The target is a DUF3224 domain-containing protein from Actinomycetes.

Target sequence: MNETHRATGSIESKSWEQSDFAGGDGPALAVAKGSDLYRGGIEGEAEWQGLTCTAADGSGSFDSLQRTRCTLGGRTGSFVLRMTGTFEATGDSRADWSVVPGSGTGELAGLAGSGGYESTAGTHTYTLTYHFE

Starting nanobody, numbered sequentially along the chain: QVQLVESGGGLVQAGGSLRLSCAASGRTVYDLTMGWFRQAPGKERDIVAAIRARSDATYYADSVKGRFTISRDNAKNTVYLQMNSLKPEDTAVYYCNAYPGLFVTTSASASWGQGTQVTVSS

Here is the predicted structure of the unmutated complex.
């Protein structure tokens, strides 16, 4: 059994774009993309793209992929997260994520793990529990 | 409920600058996705820029990237649109918009200001 590690820290959102599609009655659909900065156990930059489904009250859900280019636990490389999450009309959000198998590069080759984030007023924090195969 | 009042529009020559303000009351602008839309005569209302609730993440339409900057001043409960290098095609009524979700919308649940005219002469 490989040793399990835990990374925690914060996320700073930098930018986003969206393009609505399939208009009509019901919740709004969009393709969204953006960039974030990671601090703490993950130190680096991330680019993400996903699909959002937003209700009239501003609450909704999303599914996305993210490439993170970083140092993780002293190892430098990149990896891909698959995420699914929700957001509330207040602006609070949360996501669960997992490392896409085989996506680790450089010193992150063999990376596997899962975790997520929570975002509330003034905080945007994450956890990744991970190991190397 | 949130009320929005735009100001700062006017007539300016091409290449000039204007700063639009959107003063909000009733709600804190940090908790809202705040945006600027514009509508030229005979056209639909188009998004220009937005700043996302609970973050500093911003969005810009391609036609204004590098020329316009949206910002938020939480202490004054106000959102700004700094418009530089203005072109005649920027002529429109500019509307401030507020939405409680994380993304911009033109839905009936959004709050709108009354608009401020921007006219860019060649």
């Amino acid at each position: 059994m490989n040793e399990t590690h835990r990374a925690t820290g914060s996320i700073e959102s930098k930018s986003w774009e969206q393009s609505d599609f399939a208009g009509g009655d019901g919740p709004a659909l969009a393709v969204a993309k953006g960039s974030d900065l990671y601090r703490g156990g993950i130190e680096g930059e991330a680019e993400w793209q996903g699909l959002t489904c937003t209700a009239a009250d501003g609450s909704g859900s999303f599914d996305s992929l993210q490439r993170t280019r970083c140092t993780l636990g002293g190892r430098t490389g990149s990896f891909v997260l698959r995420m699914t999450g929700t957001f509330e009309a207040t602006g609070d959000s949360r996501a669960d994520w997992s490392v896409v198998p085989g996506s680790g590069t450089g010193e992150l080759a063999g990376l596997a793990g899962s975790g997520g984030y929570e975002s509330t007023a003034g905080t945007h924090t994450y956890t990744l529990t991970y190991h190397f195969e | 409920q949130v009320q929005l009042v735009e100001s700062g529009g006017g007539l300016v020559q091409a290449g000039g600058s204007l700063r639009l303000s959107c003063a909000a009351s009733g709600r804190t602008v940090y908790d809202l996705t705040m945006g600027w839309f514009r509508q030229a005569p005979g056209k639909e209302r188009d998004i220009v820029a937005a700043i996302r609730a609970r973050s500093d993440a911003t969005y810009y339409a391609d036609s204004v990237k590098g020329r316009f900057t949206i910002s938020r001043d939480n202490a004054k409960n106000t959102v700004y649109l700094q418009m530089n290098s203005l072109k005649p095609e920027d002529t429109a009524v500019y509307y401030c918009n507020a939405y409680p979700g994380l993304f911009v919308t033109t839905s009936a649940s959004a709050s709108w200001g009354q608009g401020t005219q921007v006219t860019v002469s060649s």

All structures here are computed rather than measured, so every effect on binding should be read as a prediction.

## Variant 1: Tyr99Phe

The substitution Tyr99Phe, in the binder's CDR3, greatly improves predicted binding. The starting nanobody cannot be placed confidently on the target, whereas this variant can. Phe99 itself makes no consistent contact, so the contacts do not explain the gain, although losing the hydroxyl may change how the loop settles. This variant becomes the parent sequence.

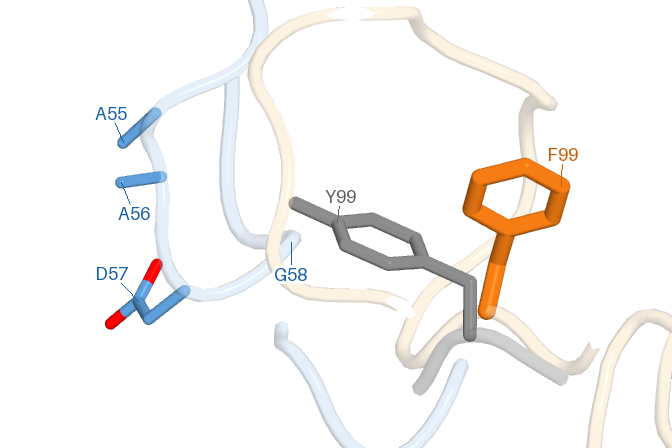
Tyr99Phe is shown with target Ala55 to Gly58, with the old side chain gray, the new one orange and target residues blue. Here and below, any dashes link polar atoms that lie close in one sampled model; the description keeps to bonds found in a majority of the models.

## Variant 2: Thr33Asp

Thr33Asp, in CDR1, comes out far behind in the prediction and is discarded. Binder Thr33 rests against target Trp16, but with aspartate no reliable binding mode emerges. Burying a carboxylate against the indole ring would plausibly cost hydration and return little.

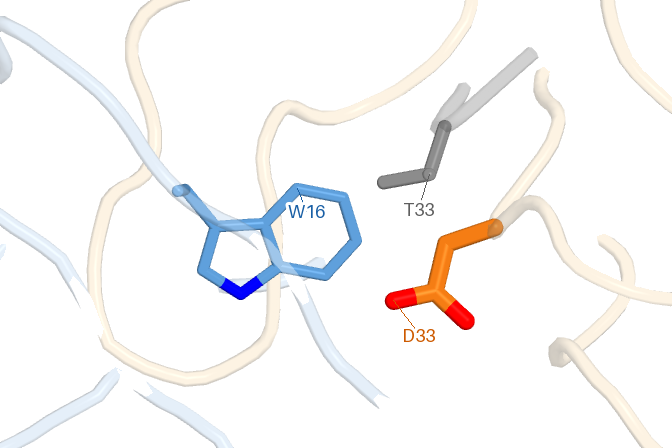
Thr33Asp is shown beside target Trp16.

## Variant 3: Arg52Asn and Tyr59Val

The CDR2 pair Arg52Asn and Tyr59Val is strongly disfavored by the calculation. In the parent sequence, which is retained, both residues lie against target Trp16, and Tyr59 also meets target Glu17. The variant has no dependable placement. Shorter side chains may leave the tryptophan poorly enclosed, but neither substitution is tested alone.

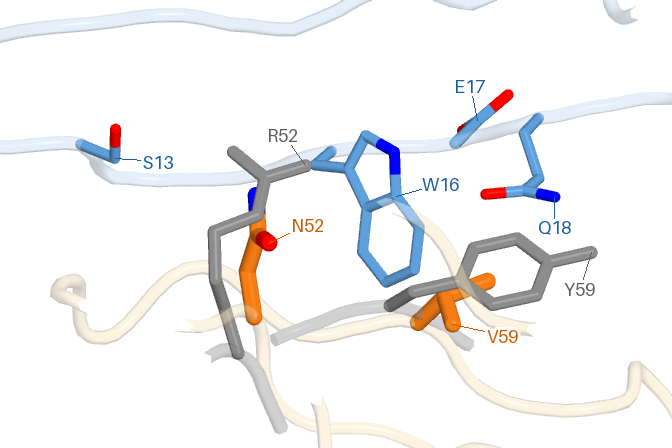
Arg52Asn and Tyr59Val appear with target Ser13, Trp16, Glu17 and Gln18.

## Variant 4: Val104Phe

With Val104Phe in CDR3, predicted binding is improved. Valine contacts target Gln18 and forms a backbone hydrogen bond to it. Phenylalanine preserves both interactions and also reaches target Trp16, suggesting that the larger ring adds useful packing without disturbing the backbone. The substitution is carried forward.

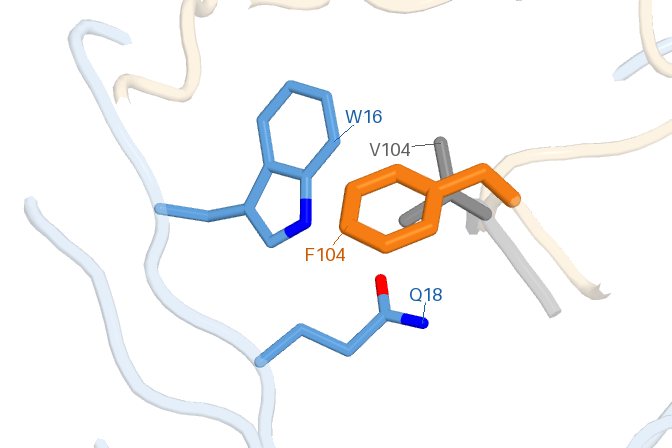
Val104Phe is shown with target Trp16 and Gln18.

## Variant 5: Ala57Leu

Ala57Leu, in CDR2, leaves predicted binding essentially unchanged. Alanine touches target Ser13 and Trp16, and leucine extends this to Lys14 and Ser15. Binder Phe99 also gains contact with target Thr54 and Gly58, and binder Ser109 with target Ala56.

However, binder Arg54 loses its salt bridge to target Asp92, and binder Thr58 loses its backbone hydrogen bonds to target Lys14 and Trp16. The gains and losses may cancel. The parent sequence stays as it is.

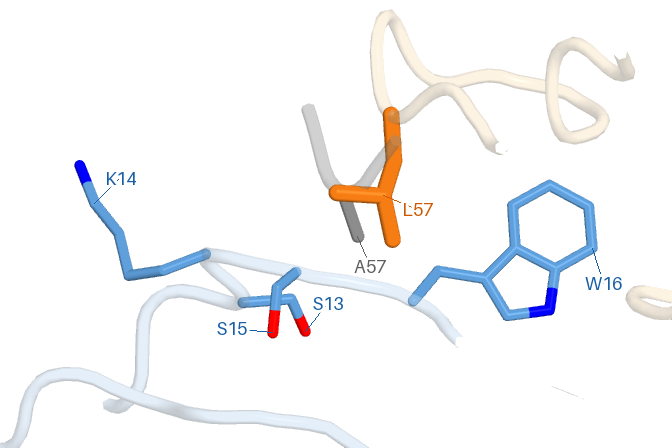
Ala57Leu is shown alongside target Ser13 to Trp16.

## Variant 6: Ala57Leu, Phe103Leu and Thr106Asp

Combined with Phe103Leu and Thr106Asp in CDR3, Ala57Leu gives a variant that comes out ahead in the prediction. Leu57 again spans target Ser13 to Trp16. Leu103 keeps the phenylalanine's contacts with target Gln18 and Thr52 but gives up Trp16 and Phe87. Neither residue at binder position 106 engages the target steadily.

Elsewhere, binder Phe99 settles against target Thr54, Ala56 and Gly58, binder Thr58 again loses its backbone bonds, and binder Pro100 leaves target Asp57. Since Ala57Leu alone is neutral, the gain probably involves a CDR3 substitution, though which one is unresolved. All three enter the parent sequence.

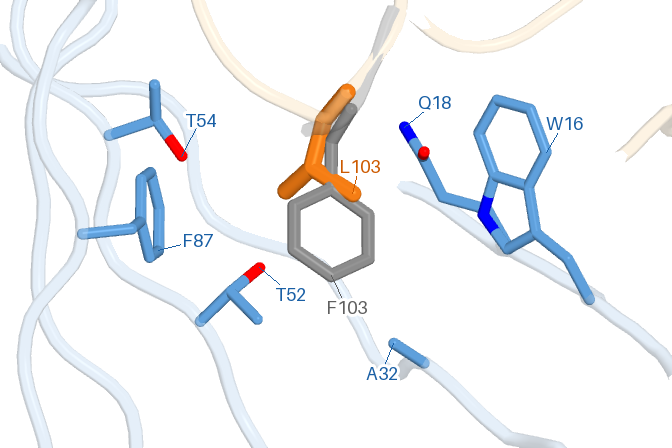
Phe103Leu appears among target Trp16, Gln18, Ala32, Thr52, Thr54 and Phe87.

## Variant 7: Leu32Tyr and Thr105Ser

The calculation favors Leu32Tyr in CDR1 together with Thr105Ser in CDR3, and both are kept. Binder position 32 has no persistent contact before or after, and Ser105 loses the threonine's glancing contact with target Ala28.

The benefit may therefore be indirect: binder Thr33 regains contact with target Trp16, and binder Ser109 hydrogen-bonds to the backbone of target Ala56. Binder Asp106 also comes close to target Asp20, a potentially repulsive pairing.

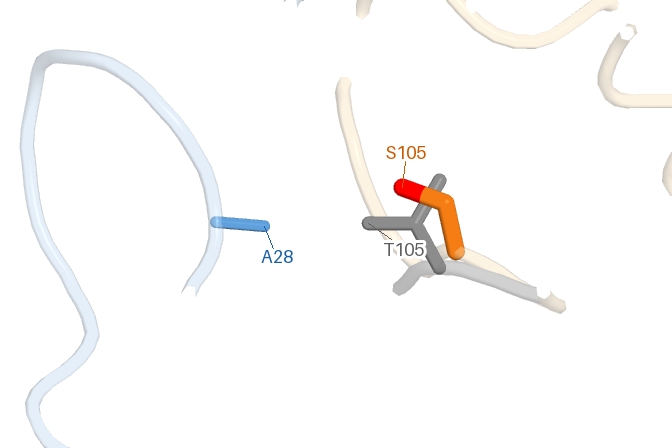
Thr105Ser is shown with target Ala28.

## Variant 8: Gly101Asp

Predicted binding is sharply reduced by Gly101Asp in CDR3, which is rejected. Binder Gly101 forms a backbone-to-backbone hydrogen bond with target Ala89, while the variant cannot be positioned with confidence. Such a close approach of main chains may leave no room for a side chain.

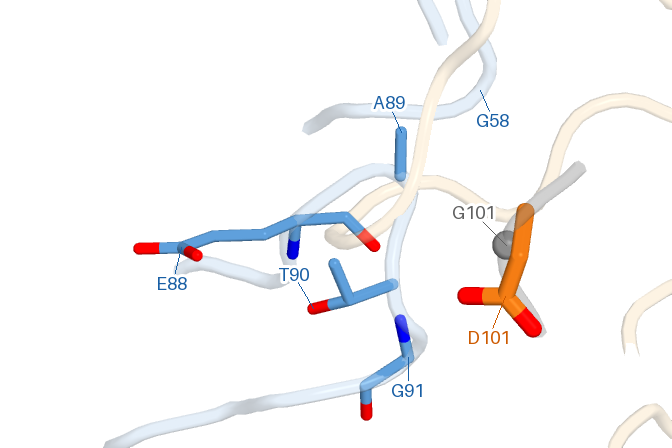
Gly101Asp is overlaid on the parent pose, with target Gly58 and Glu88 to Gly91.

## Variant 9: Pro100Asp, Leu103Phe and Phe104Val

The CDR3 combination Pro100Asp, Leu103Phe and Phe104Val falls far behind in the prediction and is dropped. In the parent sequence, Pro100 contacts target Ala89, Leu103 meets target Gln18 and Thr52, and Phe104 meets target Trp16 and Gln18. The variant yields no convincing complex.

Phe103 and Val104 are compatible with a defined complex in variant 1, so suspicion falls on exchanging rigid proline for charged aspartate. Undoing the favorable Val104Phe may also contribute.

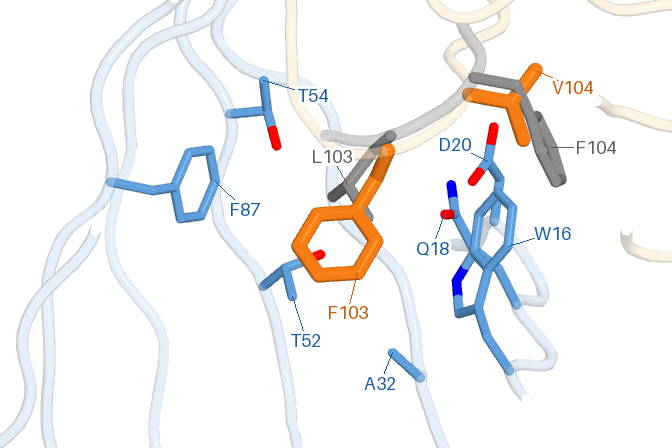
Leu103Phe and Phe104Val appear with target residues including Trp16, Gln18, Thr52 and Phe87.

## Variant 10: Arg52Met

Arg52Met, in CDR2, is disfavored by the calculation and is not adopted. Methionine lies against target Trp16 just as arginine does, but binder Leu102 loses contact with target Phe87. A replacement can thus preserve its local contact while altering the fit elsewhere, which may account for the decline.

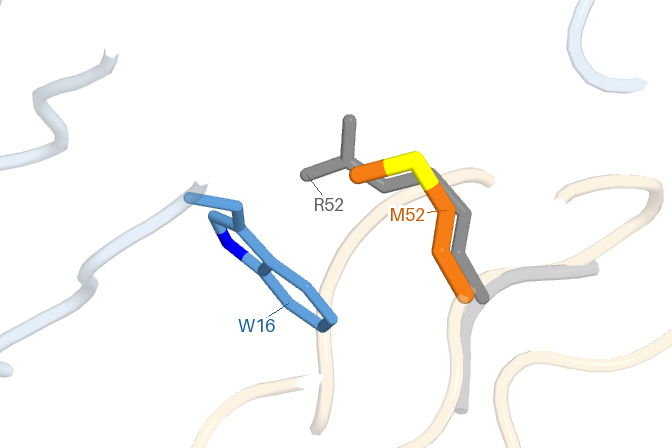
Arg52Met is shown beside target Trp16.

## Variant 11: Thr58Glu and Phe99Asn

Thr58Glu in CDR2 and Phe99Asn in CDR3 together reduce predicted binding, and neither is kept. Binder position 58 only grazes target Trp16 in either form. Asn99 loses the ring's contacts with target Thr54, Ala56 and Gly58, and binder Ser109 loses its bond to Ala56, although binder Pro100 picks up target Asp57 and Gly58. Lost aromatic packing is the likelier cause, but the substitutions are not separated.

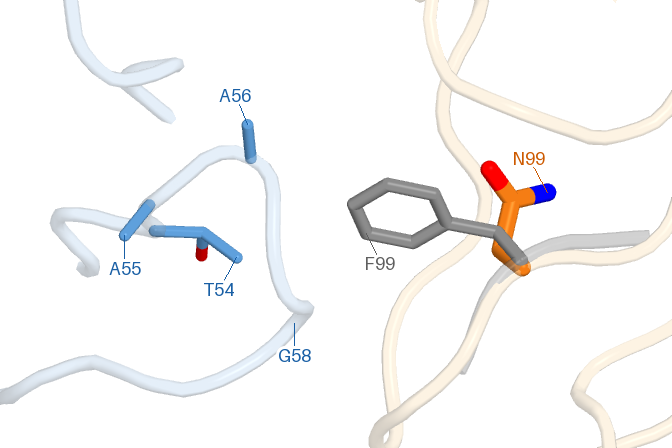
Phe99Asn is shown with target Thr54, Ala55, Ala56 and Gly58.

## Variant 12: Tyr59Trp, Phe99Gln and Leu102Tyr

Tyr59Trp in CDR2, with Phe99Gln and Leu102Tyr in CDR3, comes out far behind in the prediction and is set aside. These substitutions disturb separate patches: Tyr59 on target Trp16 and Glu17, Phe99 around target Ala56, and Leu102 on target Phe87 and Gly91. No reliable placement remains. Added bulk at 59 or 102, or polarity at 99, could each be responsible.

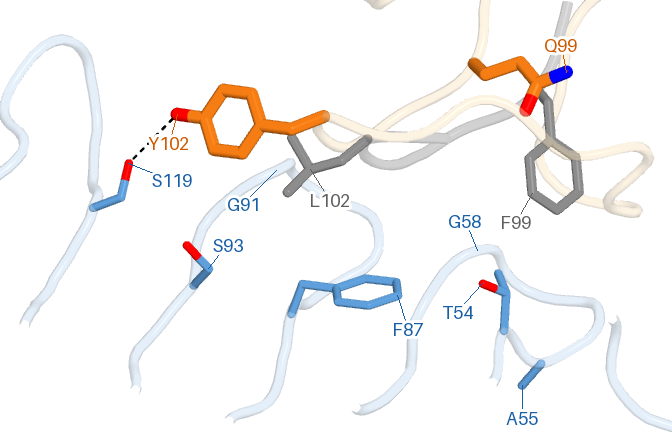
Leu102Tyr and Phe99Gln appear with target residues including Thr54, Gly58, Phe87 and Gly91.

## Variant 13: Tyr59Ser and Phe99Ile

The calculation strongly disfavors Tyr59Ser with Phe99Ile, so the parent sequence stands. The binder loses the rings that cover target Trp16 and Glu17 and the patch around target Ala56, and its orientation becomes uncertain. Serine may be too small, and branched isoleucine may imitate a flat ring poorly, but their individual effects are unknown.

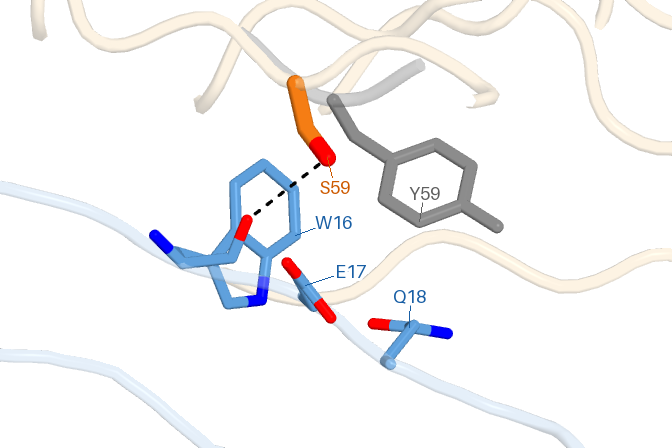
Tyr59Ser is shown with target Trp16, Glu17 and Gln18.

## Variant 14: Gly101Ala

With Gly101Ala in CDR3, predicted binding is greatly reduced, and glycine is retained. The parent's backbone bond to target Ala89 again gives way to an ill-defined complex. Because a methyl group fails as aspartate does, charge alone cannot be the explanation. The position probably needs glycine's small size or backbone freedom.

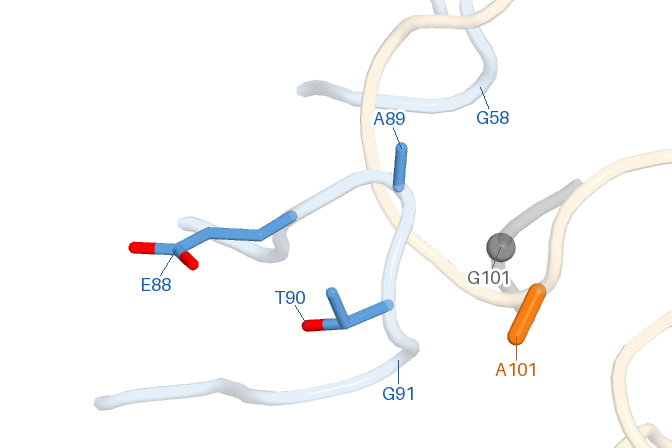
Gly101Ala is overlaid on the parent pose, with target Gly58 and Glu88 to Gly91.

## Variant 15: Arg52Asn and Pro100Thr

Arg52Asn in CDR2 with Pro100Thr in CDR3 comes out far behind in the prediction and is discarded. The nanobody adopts a different pose: its position 52 moves from target Trp16 to Ala56, and its position 100 from target Ala89 to Trp16. These new contacts reflect an overall rearrangement that cannot be assigned to either substitution alone.

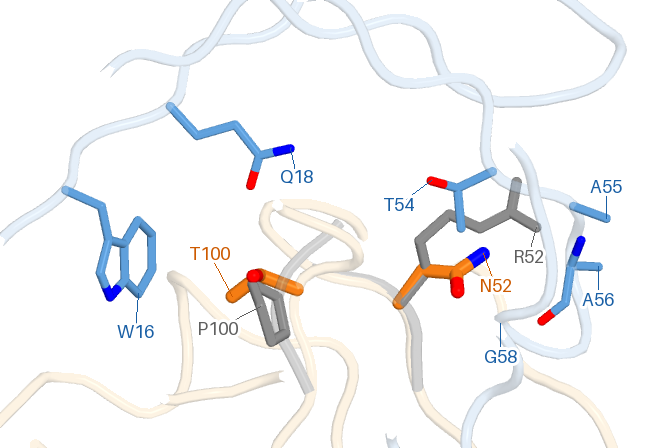
Arg52Asn and Pro100Thr are shown with the parent laid onto the variant's pose, near target Trp16, Gln18, Thr54 and Ala56.

## What the target wants from a binder

Variant 7 is the best design overall, with a confidently modeled interface and predicted binding far above that of the starting nanobody. It carries Leu32Tyr, Ala57Leu, Tyr99Phe, Phe103Leu, Val104Phe, Thr105Ser and Thr106Asp.

Final sequence: QVQLVESGGGLVQAGGSLRLSCAASGRTVYDYTMGWFRQAPGKERDIVAAIRARSDLTYYADSVKGRFTISRDNAKNTVYLQMNSLKPEDTAVYYCNAFPGLLFSDSASASWGQGTQVTVSS

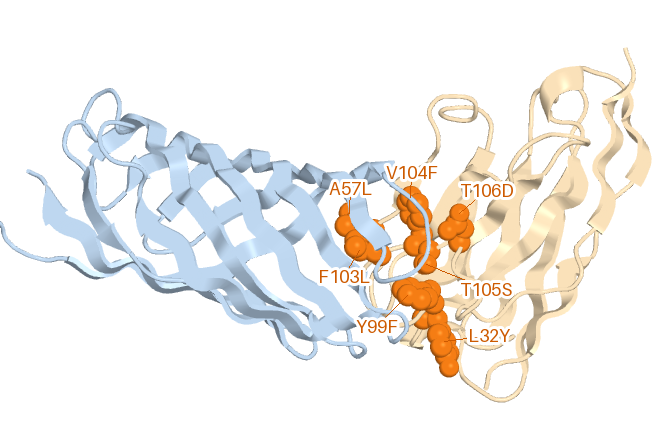
The final complex shows the target in pale blue, the binder in pale orange and the substituted side chains as orange spheres.

The predictions favor enclosing target Trp16 with binder Thr33, Ala50, Arg52, Leu57, Tyr59 and Phe104, while framework Lys65 forms a salt bridge with target Glu17. Single substitutions support threonine over aspartate at 33, arginine over methionine at 52 and phenylalanine over valine at 104. Position 57 accepts alanine or leucine.

In CDR3, they favor phenylalanine at 99 against target Thr54, Ala56 and Gly58, and glycine at 101 for backbone pairing with target Ala89. Nonpolar Pro100, Leu102 and Leu103 complete the packing, although support for these, as for Tyr59, comes only from combined substitutions. The predictions argue against any side chain at 101, a carboxylate at 33, and combinations that strip the aromatic rings from 59 or 99.